# Recognition of a BrnT family toxin by an antibody Fv

The target is a bacterial toxin of the BrnT family, whose members belong to toxin–antitoxin systems. The site considered here spans several strands, their flanking loops and an adjacent helical stretch, and mixes hydrophobic with charged side chains.

Target sequence: MVYTKNKSFSFEWDNLKSEKNLKKHGVSFELAMTVFDDPWAWITTDEKHSTVTEVREWIVGLSDNGVLVVVFTKRLHGKVYRIISARAASRRERRIYEDFKKLSF

Starting Fv: VH: QVQLVQSGAEVKKPGASVKVSCKASGYTFLSFLIHWVRQAPGQGLEWMGYISPIKGVAKYNEKFRGKATMTSDTSASTAYMELSSLRSDDTAVYYCARSDWFELYFDYWGQGTTVTVSS VL: DIVMTQSPSTLSASVGDRVTITCKASQDIEKYLAWYQQKPGKAPKLLISDASTLQSGVPSRFSGSGSGTEFTLTISSLQPDDFATYFCQQLEDYPLTFGQGTKLEIK

Predicted structure:
Amino acid sequence: MVYTKNKSFSFEWDNLKSEKNLKKHGVSFELAMTVFDDPWAWITTDEKHSTVTEVREWIVGLSDNGVLVVVFTKRLHGKVYRIISARAASRRERRIYEDFKKLSF
Amino acid sequence: QVQLVQSGAEVKKPGASVKVSCKASGYTFLSFLIHWVRQAPGQGLEWMGYISPIKGVAKYNEKFRGKATMTSDTSASTAYMELSSLRSDDTAVYYCARSDWFELYFDYWGQGTTVTVSS
Amino acid sequence: DIVMTQSPSTLSASVGDRVTITCKASQDIEKYLAWYQQKPGKAPKLLISDASTLQSGVPSRFSGSGSGTEFTLTISSLQPDDFATYFCQQLEDYPLTFGQGTKLEIK
């Protein structure tokens, strides 16, 4: 499924994975997209789950409903962001996210 | 392919300062933290703090605040740690190590830089 | 600060032995613990993350267990390459802290 925000890139995902993720984690990929609007979100490479042809990254940020951890990959030279999984951040991860925000100044 | 290469050994007198470098390669430098770890002779490991290259800001173990200054140069993919007002008990091996932001375990380490402070 | 206490400080063992190293945290750190191996003159090497997750390239004779405040590293059949110093590290909260180390020596 492809979602386009009024921005320089769009989102896509596998509908079956989205349904499985919602069942397993209680997080929709529609909600996960909203993390990418957080100016304080932090992105890192998921080297454990990346391949030569698919570099996986995670973003941790504030969604429309709480702090999430979203795994994604970039396609079409960064024009498309493919969402792979999403979940609520743990208490520890939320604490680290808040600490990261405090370092911004 | 991930590699952290540190600058060479240093011998300093008390009161001097030293700047250790840690050049990173084989990964996206901005996406990871660089930590600094101290090991005094015959002693254990002690976390000193990290630099976040993307933020350009350090977080310190309070024990080392004022002693250590951690910076990075993104264009050179290099992290630095400067130790000021050196004393003989600053004699140690200093390591840099990489982690992601959240899991925090140190998956790759530099080879270490020996700093010797003697009169 | 979370204090990490390792035991024993030194362990003498023979090739083929099963050895266990214990790490105790001063407060609950859930699963957020790593184990490192360090040989003389070398940097530490990550063996285990998240208390029990074996890192790529680490022999399967290494295993980790525990959660909360007590953790163990086990080597099921000691090999010559395993004589080294082992450190645990808690990753629950800053400052990140290491145990004092366990030196594994040949008997």

Antibody residues are marked HC (heavy chain) or LC (light chain), and unmarked residues belong to the target. Numbering is sequential along each chain and follows no antibody scheme. All structures and binding effects here are computed, not measured.

## The light-chain loops, CDR-H1 and CDR-H2

Each mutant is made from, and compared with, the working design: the best so far, initially the starting Fv.

Benchmarked against that design, the LC Y94Q mutant ranks lower for predicted binding. The change replaces an aromatic ring in CDR-L3 with a flexible amide. Neither the starting Fv nor the mutant can be placed reliably on the target, so no particular contact can be blamed.

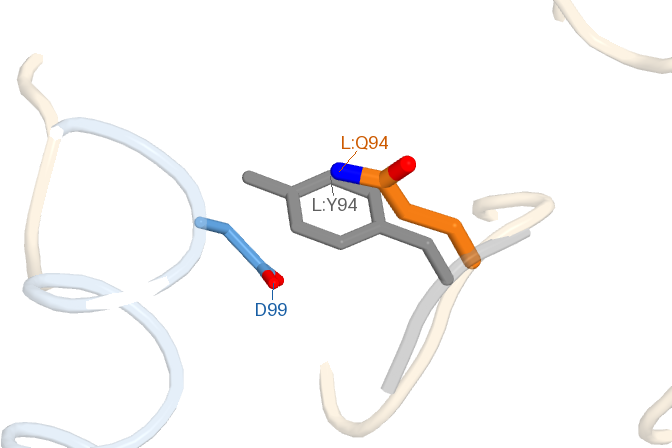
LC Y94Q is shown with target D99, with the old side chain in gray, the new one in orange and the target in blue. Each close-up shows one of several predicted models, with close polar atoms joined by dashes; only those that persist from model to model count as bonds in the text.

In this binder, LC L91D is predicted to reduce binding. A hydrophobic CDR-L3 side chain becomes a carboxylate, which is generally costly to bury, but the complex is too uncertain to show whether that is the cause.

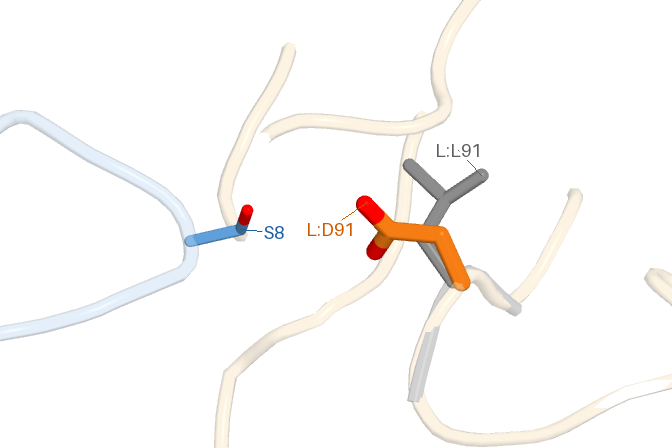
LC L91D is shown with target S8, the old binder laid onto the new pose.

In the HC K59N mutant, the modelled interaction with the target is weakened. This CDR-H2 position loses both reach and positive charge. Either could matter, though no partner can be assigned in these models.

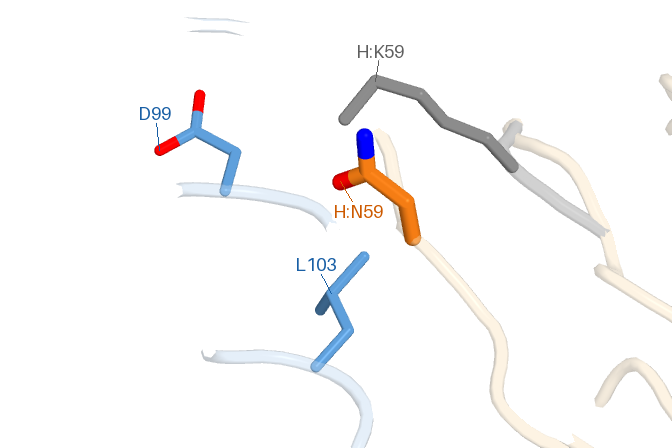
HC K59N is shown with target D99 and L103.

For HC K55M, the computed effect on binding is unfavorable. Methionine keeps much of lysine's length at this CDR-H2 position, which hints that the charged tip is useful, but the binding geometry remains unsettled.

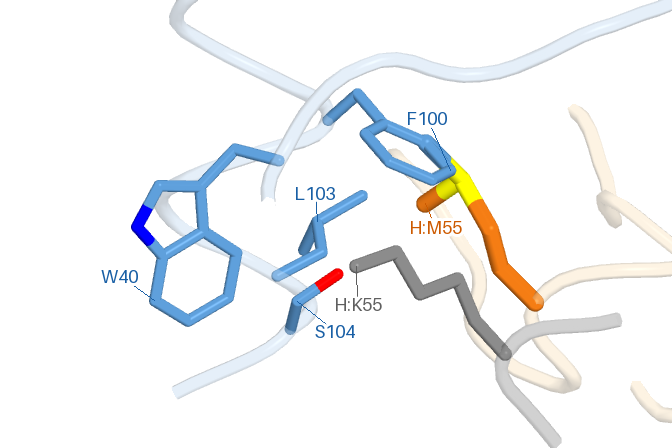
HC K55M is shown with target W40, F100, L103 and S104.

The LC Y32R mutant is expected to bind less strongly than the working design. CDR-L1 trades an aromatic ring for a long cationic side chain, and there are no dependable contacts to explain the loss.

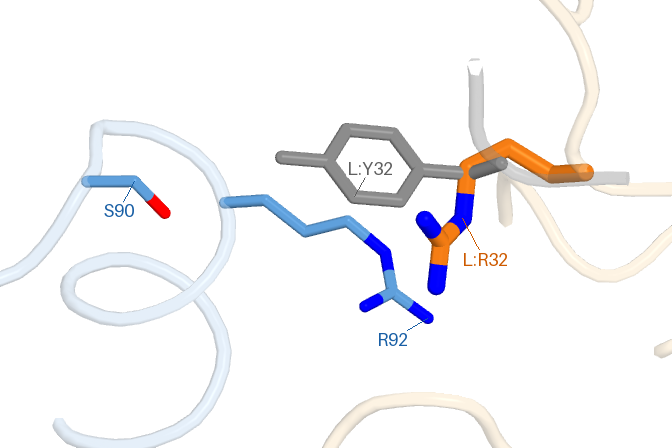
LC Y32R is shown with target S90 and R92.

Set against the working design, HC S31N ranks about equally for predicted binding and is not adopted. One small polar residue replaces another in CDR-H1, and the placement of the Fv stays uncertain.

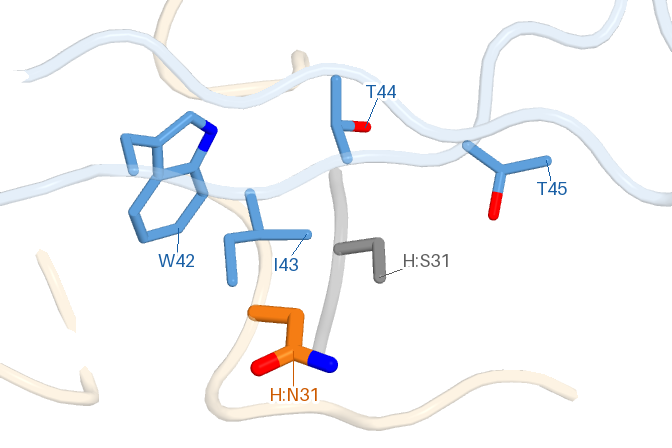
HC S31N is shown with target W42, I43, T44 and T45.

LC Y94N reduces computed binding. Two amides of different lengths now fall short of tyrosine here, suggesting that the ring is useful, although no reliable structure confirms it. The starting Fv remains the working design.

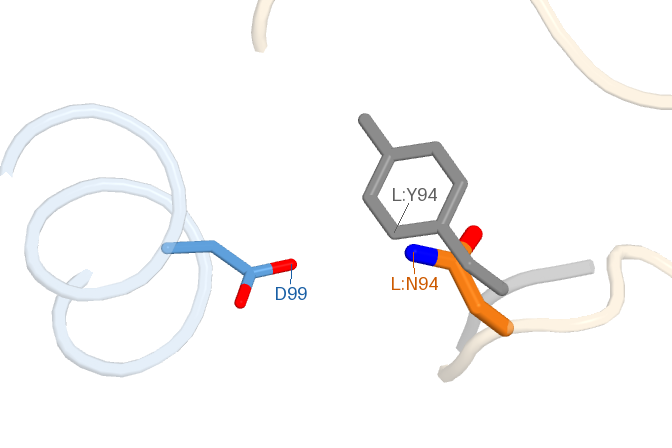
LC Y94N is shown with target D99.

## The hydrophobic surface around W42 and W58

In the HC F102L mutant, the predicted interaction is strengthened, and the change is carried forward. The complex can now be modelled with confidence. The CDR-H3 leucine lies against W58 on a strand and against E93 and I96 on the helix, while its backbone hydrogen-bonds to R92. A compact, branched side chain plausibly suits this junction, but the phenylalanine has no trustworthy contacts for comparison.

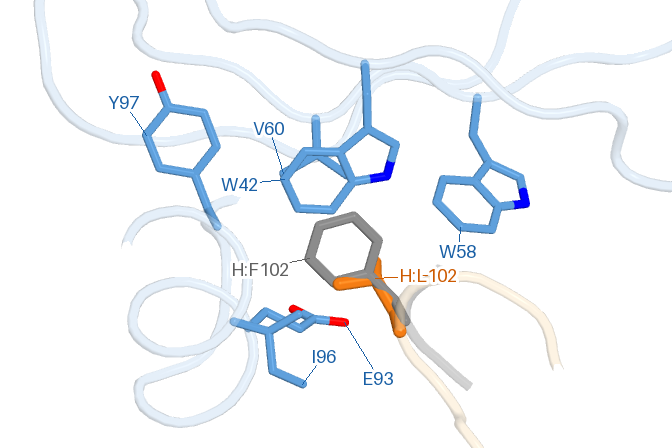
HC F102L is shown with target W42, W58, V60, E93, I96 and Y97.

The computed effect of HC I54Y on binding is favorable, and this mutant becomes the working design. The CDR-H2 isoleucine has no steady partner, whereas tyrosine reaches W42. HC K55 also gains a hydrogen bond to the P39 backbone, HC V57 meets F100 and HC L102 meets V60, although HC Y50 leaves L103. The larger ring appears to fill unused space and help seat the loop.

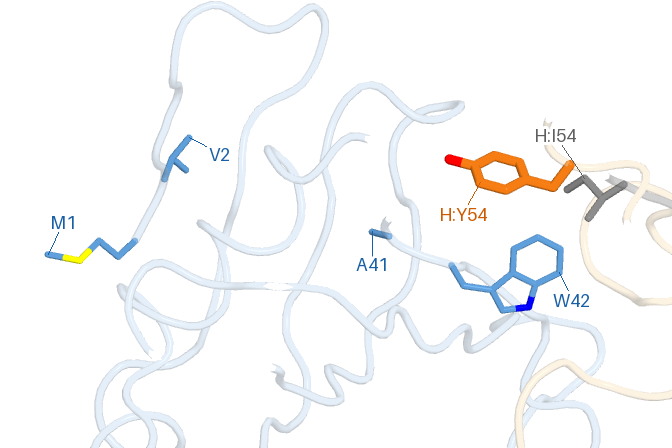
HC I54Y is shown with target M1, V2, A41 and W42.

The HC L102Y mutant is predicted to bind less strongly than the working design, so leucine stays. Tyrosine keeps the backbone hydrogen bond to R92 but exchanges contacts with V60 and E93 for W42, T44 and W58, and HC D100 loses its own contact with W58. The long, hydroxyl-tipped ring may be unable to settle where leucine does.

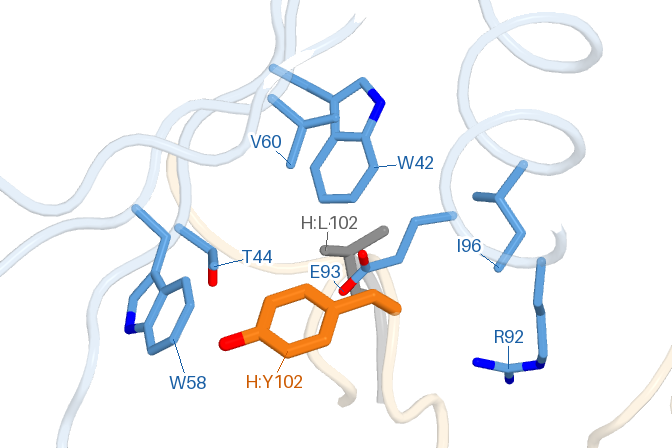
HC L102Y is shown with target W42, T44, W58, V60, R92, E93 and I96.

## The helix from I96 to S104 and its neighboring strands

Compared with the working design, HC K59I ranks lower for predicted binding and is set aside. Lysine lies along D99 and L103 and forms a salt bridge with D99. Isoleucine touches F100, L103 and S104 but cannot pair with the acid, and LC D93 now sits near D99, like charge beside like. Other packing contacts are both gained and lost. The likely reading is that hydrophobic contact here does not repay the lost charge pairing.

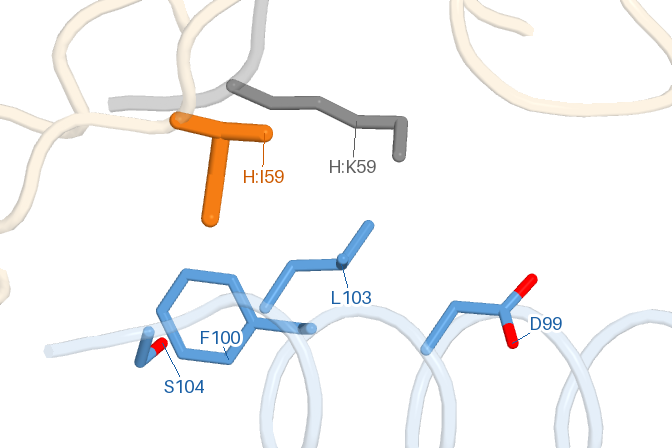
HC K59I is shown with target D99, F100, L103 and S104.

In this binder, HC W101L greatly boosts predicted binding and joins the working design. The CDR-H3 tryptophan rests against W42 and F100; the smaller leucine keeps both and adds I96. In CDR-H2, HC Y50 regains L103 and HC S52 meets F100, while HC F32 in CDR-H1 loses T45 and E47. The bulky indole may hold the surfaces apart, with leucine letting the heavy chain close onto the helix.

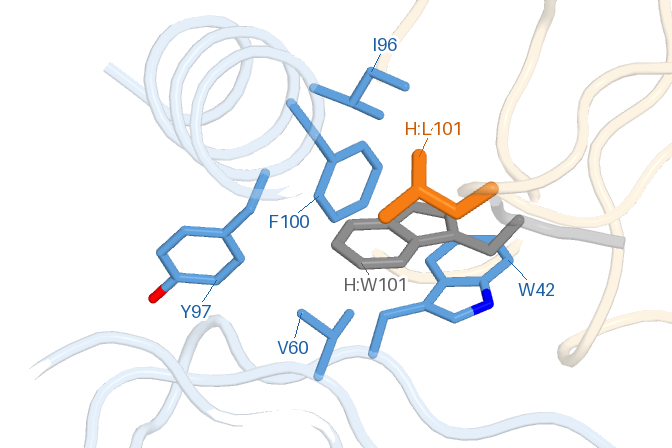
HC W101L is shown with target W42, V60, I96, Y97 and F100.

In the HC L101F mutant, the modelled interaction is weakened, and leucine is retained. Phenylalanine keeps W42, I96 and F100 and even adds Y97, while HC F32 recovers E47, but HC S52 loses F100. Both aromatic residues tried here rank below leucine and both lack that serine contact, so fit seems to matter more than added surface.

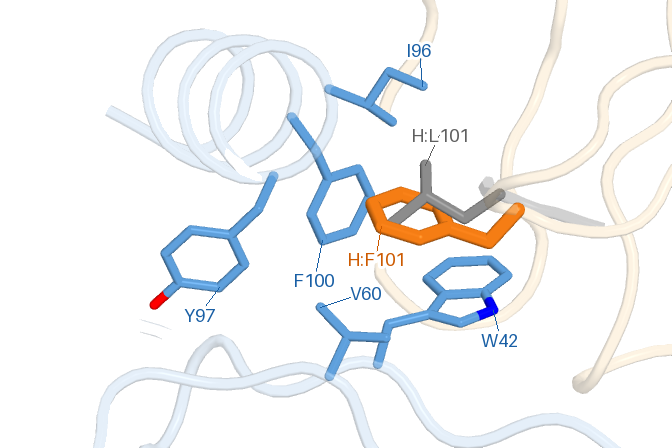
HC L101F is shown with target W42, V60, I96, Y97 and F100.

HC L102F has essentially no effect on computed binding, and the working design is unchanged. The restored phenylalanine keeps leucine's contacts with W58, V60, R92, E93 and I96 and adds W42 and Y97. CDR-H2 gains contacts with P39, W40 and S104, but HC S31 loses T44 and HC S52 loses W42, so the effects may cancel. Leucine's earlier advantage seems to depend on context, since it fades with HC I54Y/W101L in place. Tyrosine's poorer showing may therefore reflect its hydroxyl or its earlier surroundings more than ring size.

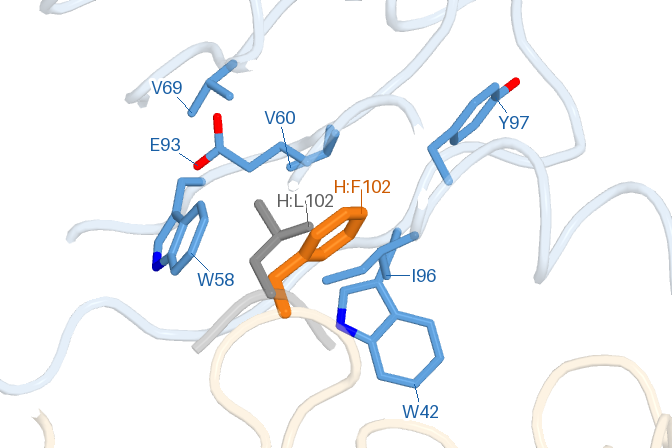
HC L102F is shown with target W42, W58, V60, V69, E93, I96 and Y97.

The HC S52L mutant is expected to bind far less strongly than the working design and is dropped. Serine in CDR-H2 fits against both W42 and F100, whereas leucine touches only F100. HC L33 and HC Y54 also lose W42, and HC Y54 loses its hydrogen bond to the A41 backbone. New contacts from HC L33 to F100 and HC Y50 to D99 do not compensate. The extra bulk probably wedges the heavy chain away from W42.

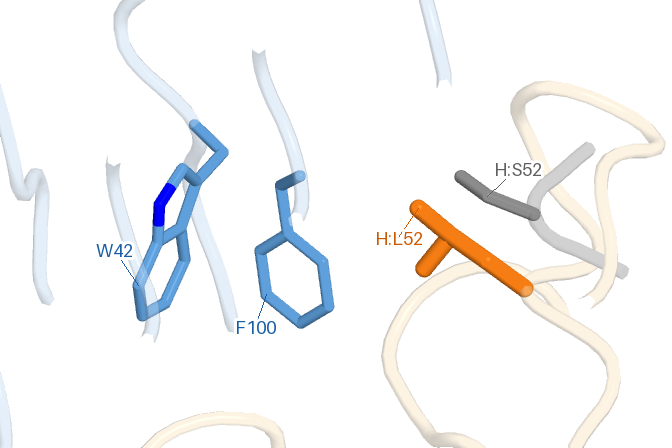
HC S52L is shown with target W42 and F100.

## The charged rim

Benchmarked against the working design, HC F32Y ranks about equally for predicted binding and is not kept. The CDR-H1 phenylalanine only grazes W42, T44, T45 and E47, while tyrosine hydrogen-bonds to E47. CDR-H2 gains contacts with P39, W40 and S104, but HC S52 loses W42. A hydrogen bond to a loop carboxylate may yield little because it replaces bonds to water.

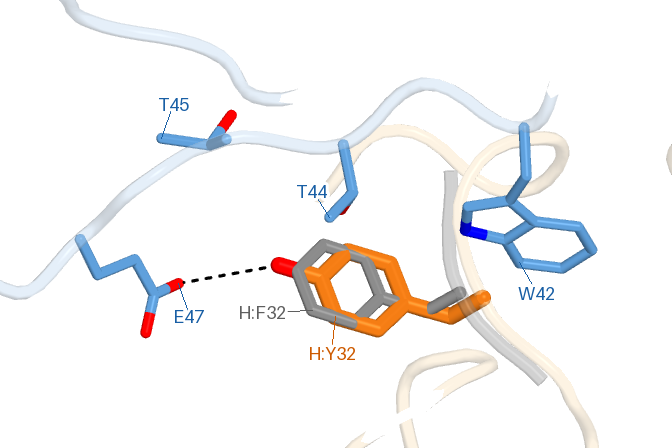
HC F32Y is shown with target W42, T44, T45 and E47.

HC E103S boosts predicted binding and is carried forward. Despite its complementary charge, the CDR-H3 glutamate hardly engages R92, whereas serine forms a backbone hydrogen bond to it. LC E30 gains a salt bridge with R91 as LC E92 loses one with R92. The smaller residue may let the arginine approach the loop backbone, though the rearranged salt bridges could also contribute.

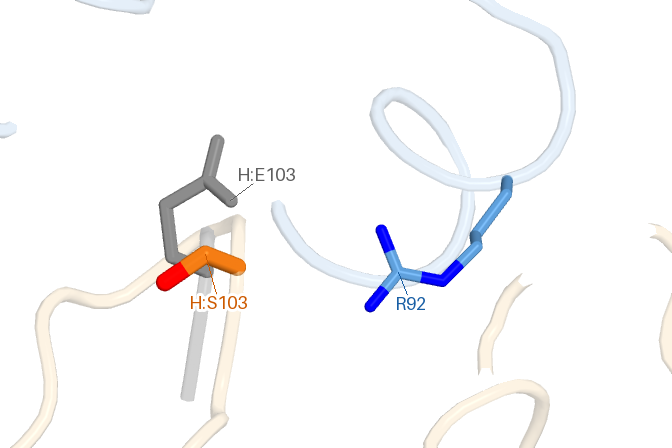
HC E103S is shown with target R92.

In the HC K59E mutant, the computed interaction is weakened, so lysine stays. Glutamate still touches L103 but loses both the packing and the salt bridge with D99. The light chain also trades its LC E30 bridge to R91 for the earlier one from LC E92 to R92. Asparagine, isoleucine and glutamate all fall short at this position, consistent with a preference for positive charge opposite D99.

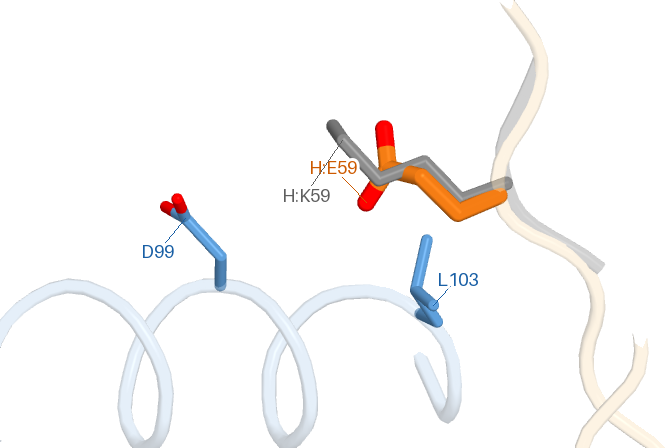
HC K59E is shown with target D99 and L103.

## The interface as a whole

The best design carries HC I54Y/W101L/F102L/E103S with an unchanged light chain. It ranks far above the starting Fv for predicted binding, and its interface is modelled with confidence.

Final Fv: VH: QVQLVQSGAEVKKPGASVKVSCKASGYTFLSFLIHWVRQAPGQGLEWMGYISPYKGVAKYNEKFRGKATMTSDTSASTAYMELSSLRSDDTAVYYCARSDLLSLYFDYWGQGTTVTVSS VL: DIVMTQSPSTLSASVGDRVTITCKASQDIEKYLAWYQQKPGKAPKLLISDASTLQSGVPSRFSGSGSGTEFTLTISSLQPDDFATYFCQQLEDYPLTFGQGTKLEIK

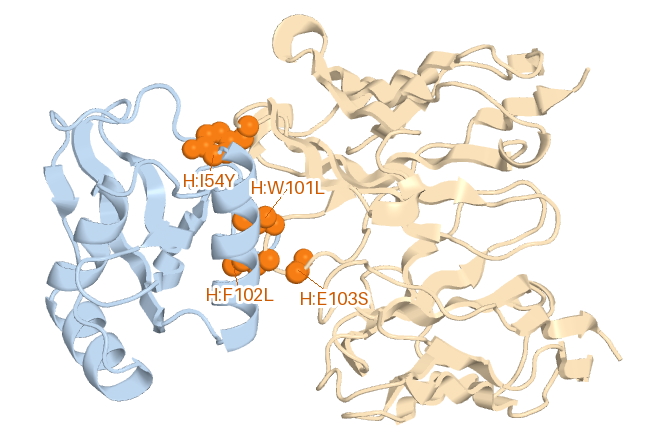
The final complex is shown with the target in pale blue, the binder in pale orange and the side chains that differ from the start as orange spheres.

The predictions favor a closely fitted hydrophobic center supplied by the heavy chain. Leucine at HC 101 spans W42, I96 and F100 and is preferred to either aromatic residue tried. HC 102 covers W58, V60, E93 and I96 and takes leucine, or phenylalanine once HC Y54 and HC L101 are present. Tyrosine at HC 54 reaches V2, W42 and F100 and hydrogen-bonds to the A41 backbone, while HC 52, tucked against W42 and F100, is best kept small.

At the rim, they favor lysine at HC 59 to pair with D99, lysine at HC 55 beside the P39 backbone, and serine at HC 103, whose backbone joins those of HC L102 and LC L91 in holding R92. LC Y32 and LC Y94 lie against R92 and D99 respectively and, like LC L91, outrank the replacements tried in the starting Fv. The model also pairs LC E30 with R91, LC E92 and LC D93 with R95, and HC R98 with E47, though no mutant tests these positions directly.

The predictions argue against bulk at HC 52, large rings at HC 101, tyrosine at HC 102, and the loss of either CDR-H2 lysine at the interface or of the light-chain rings facing the helix. Above all, they favor side chains sized to let the heavy chain meet W42 and F100 together.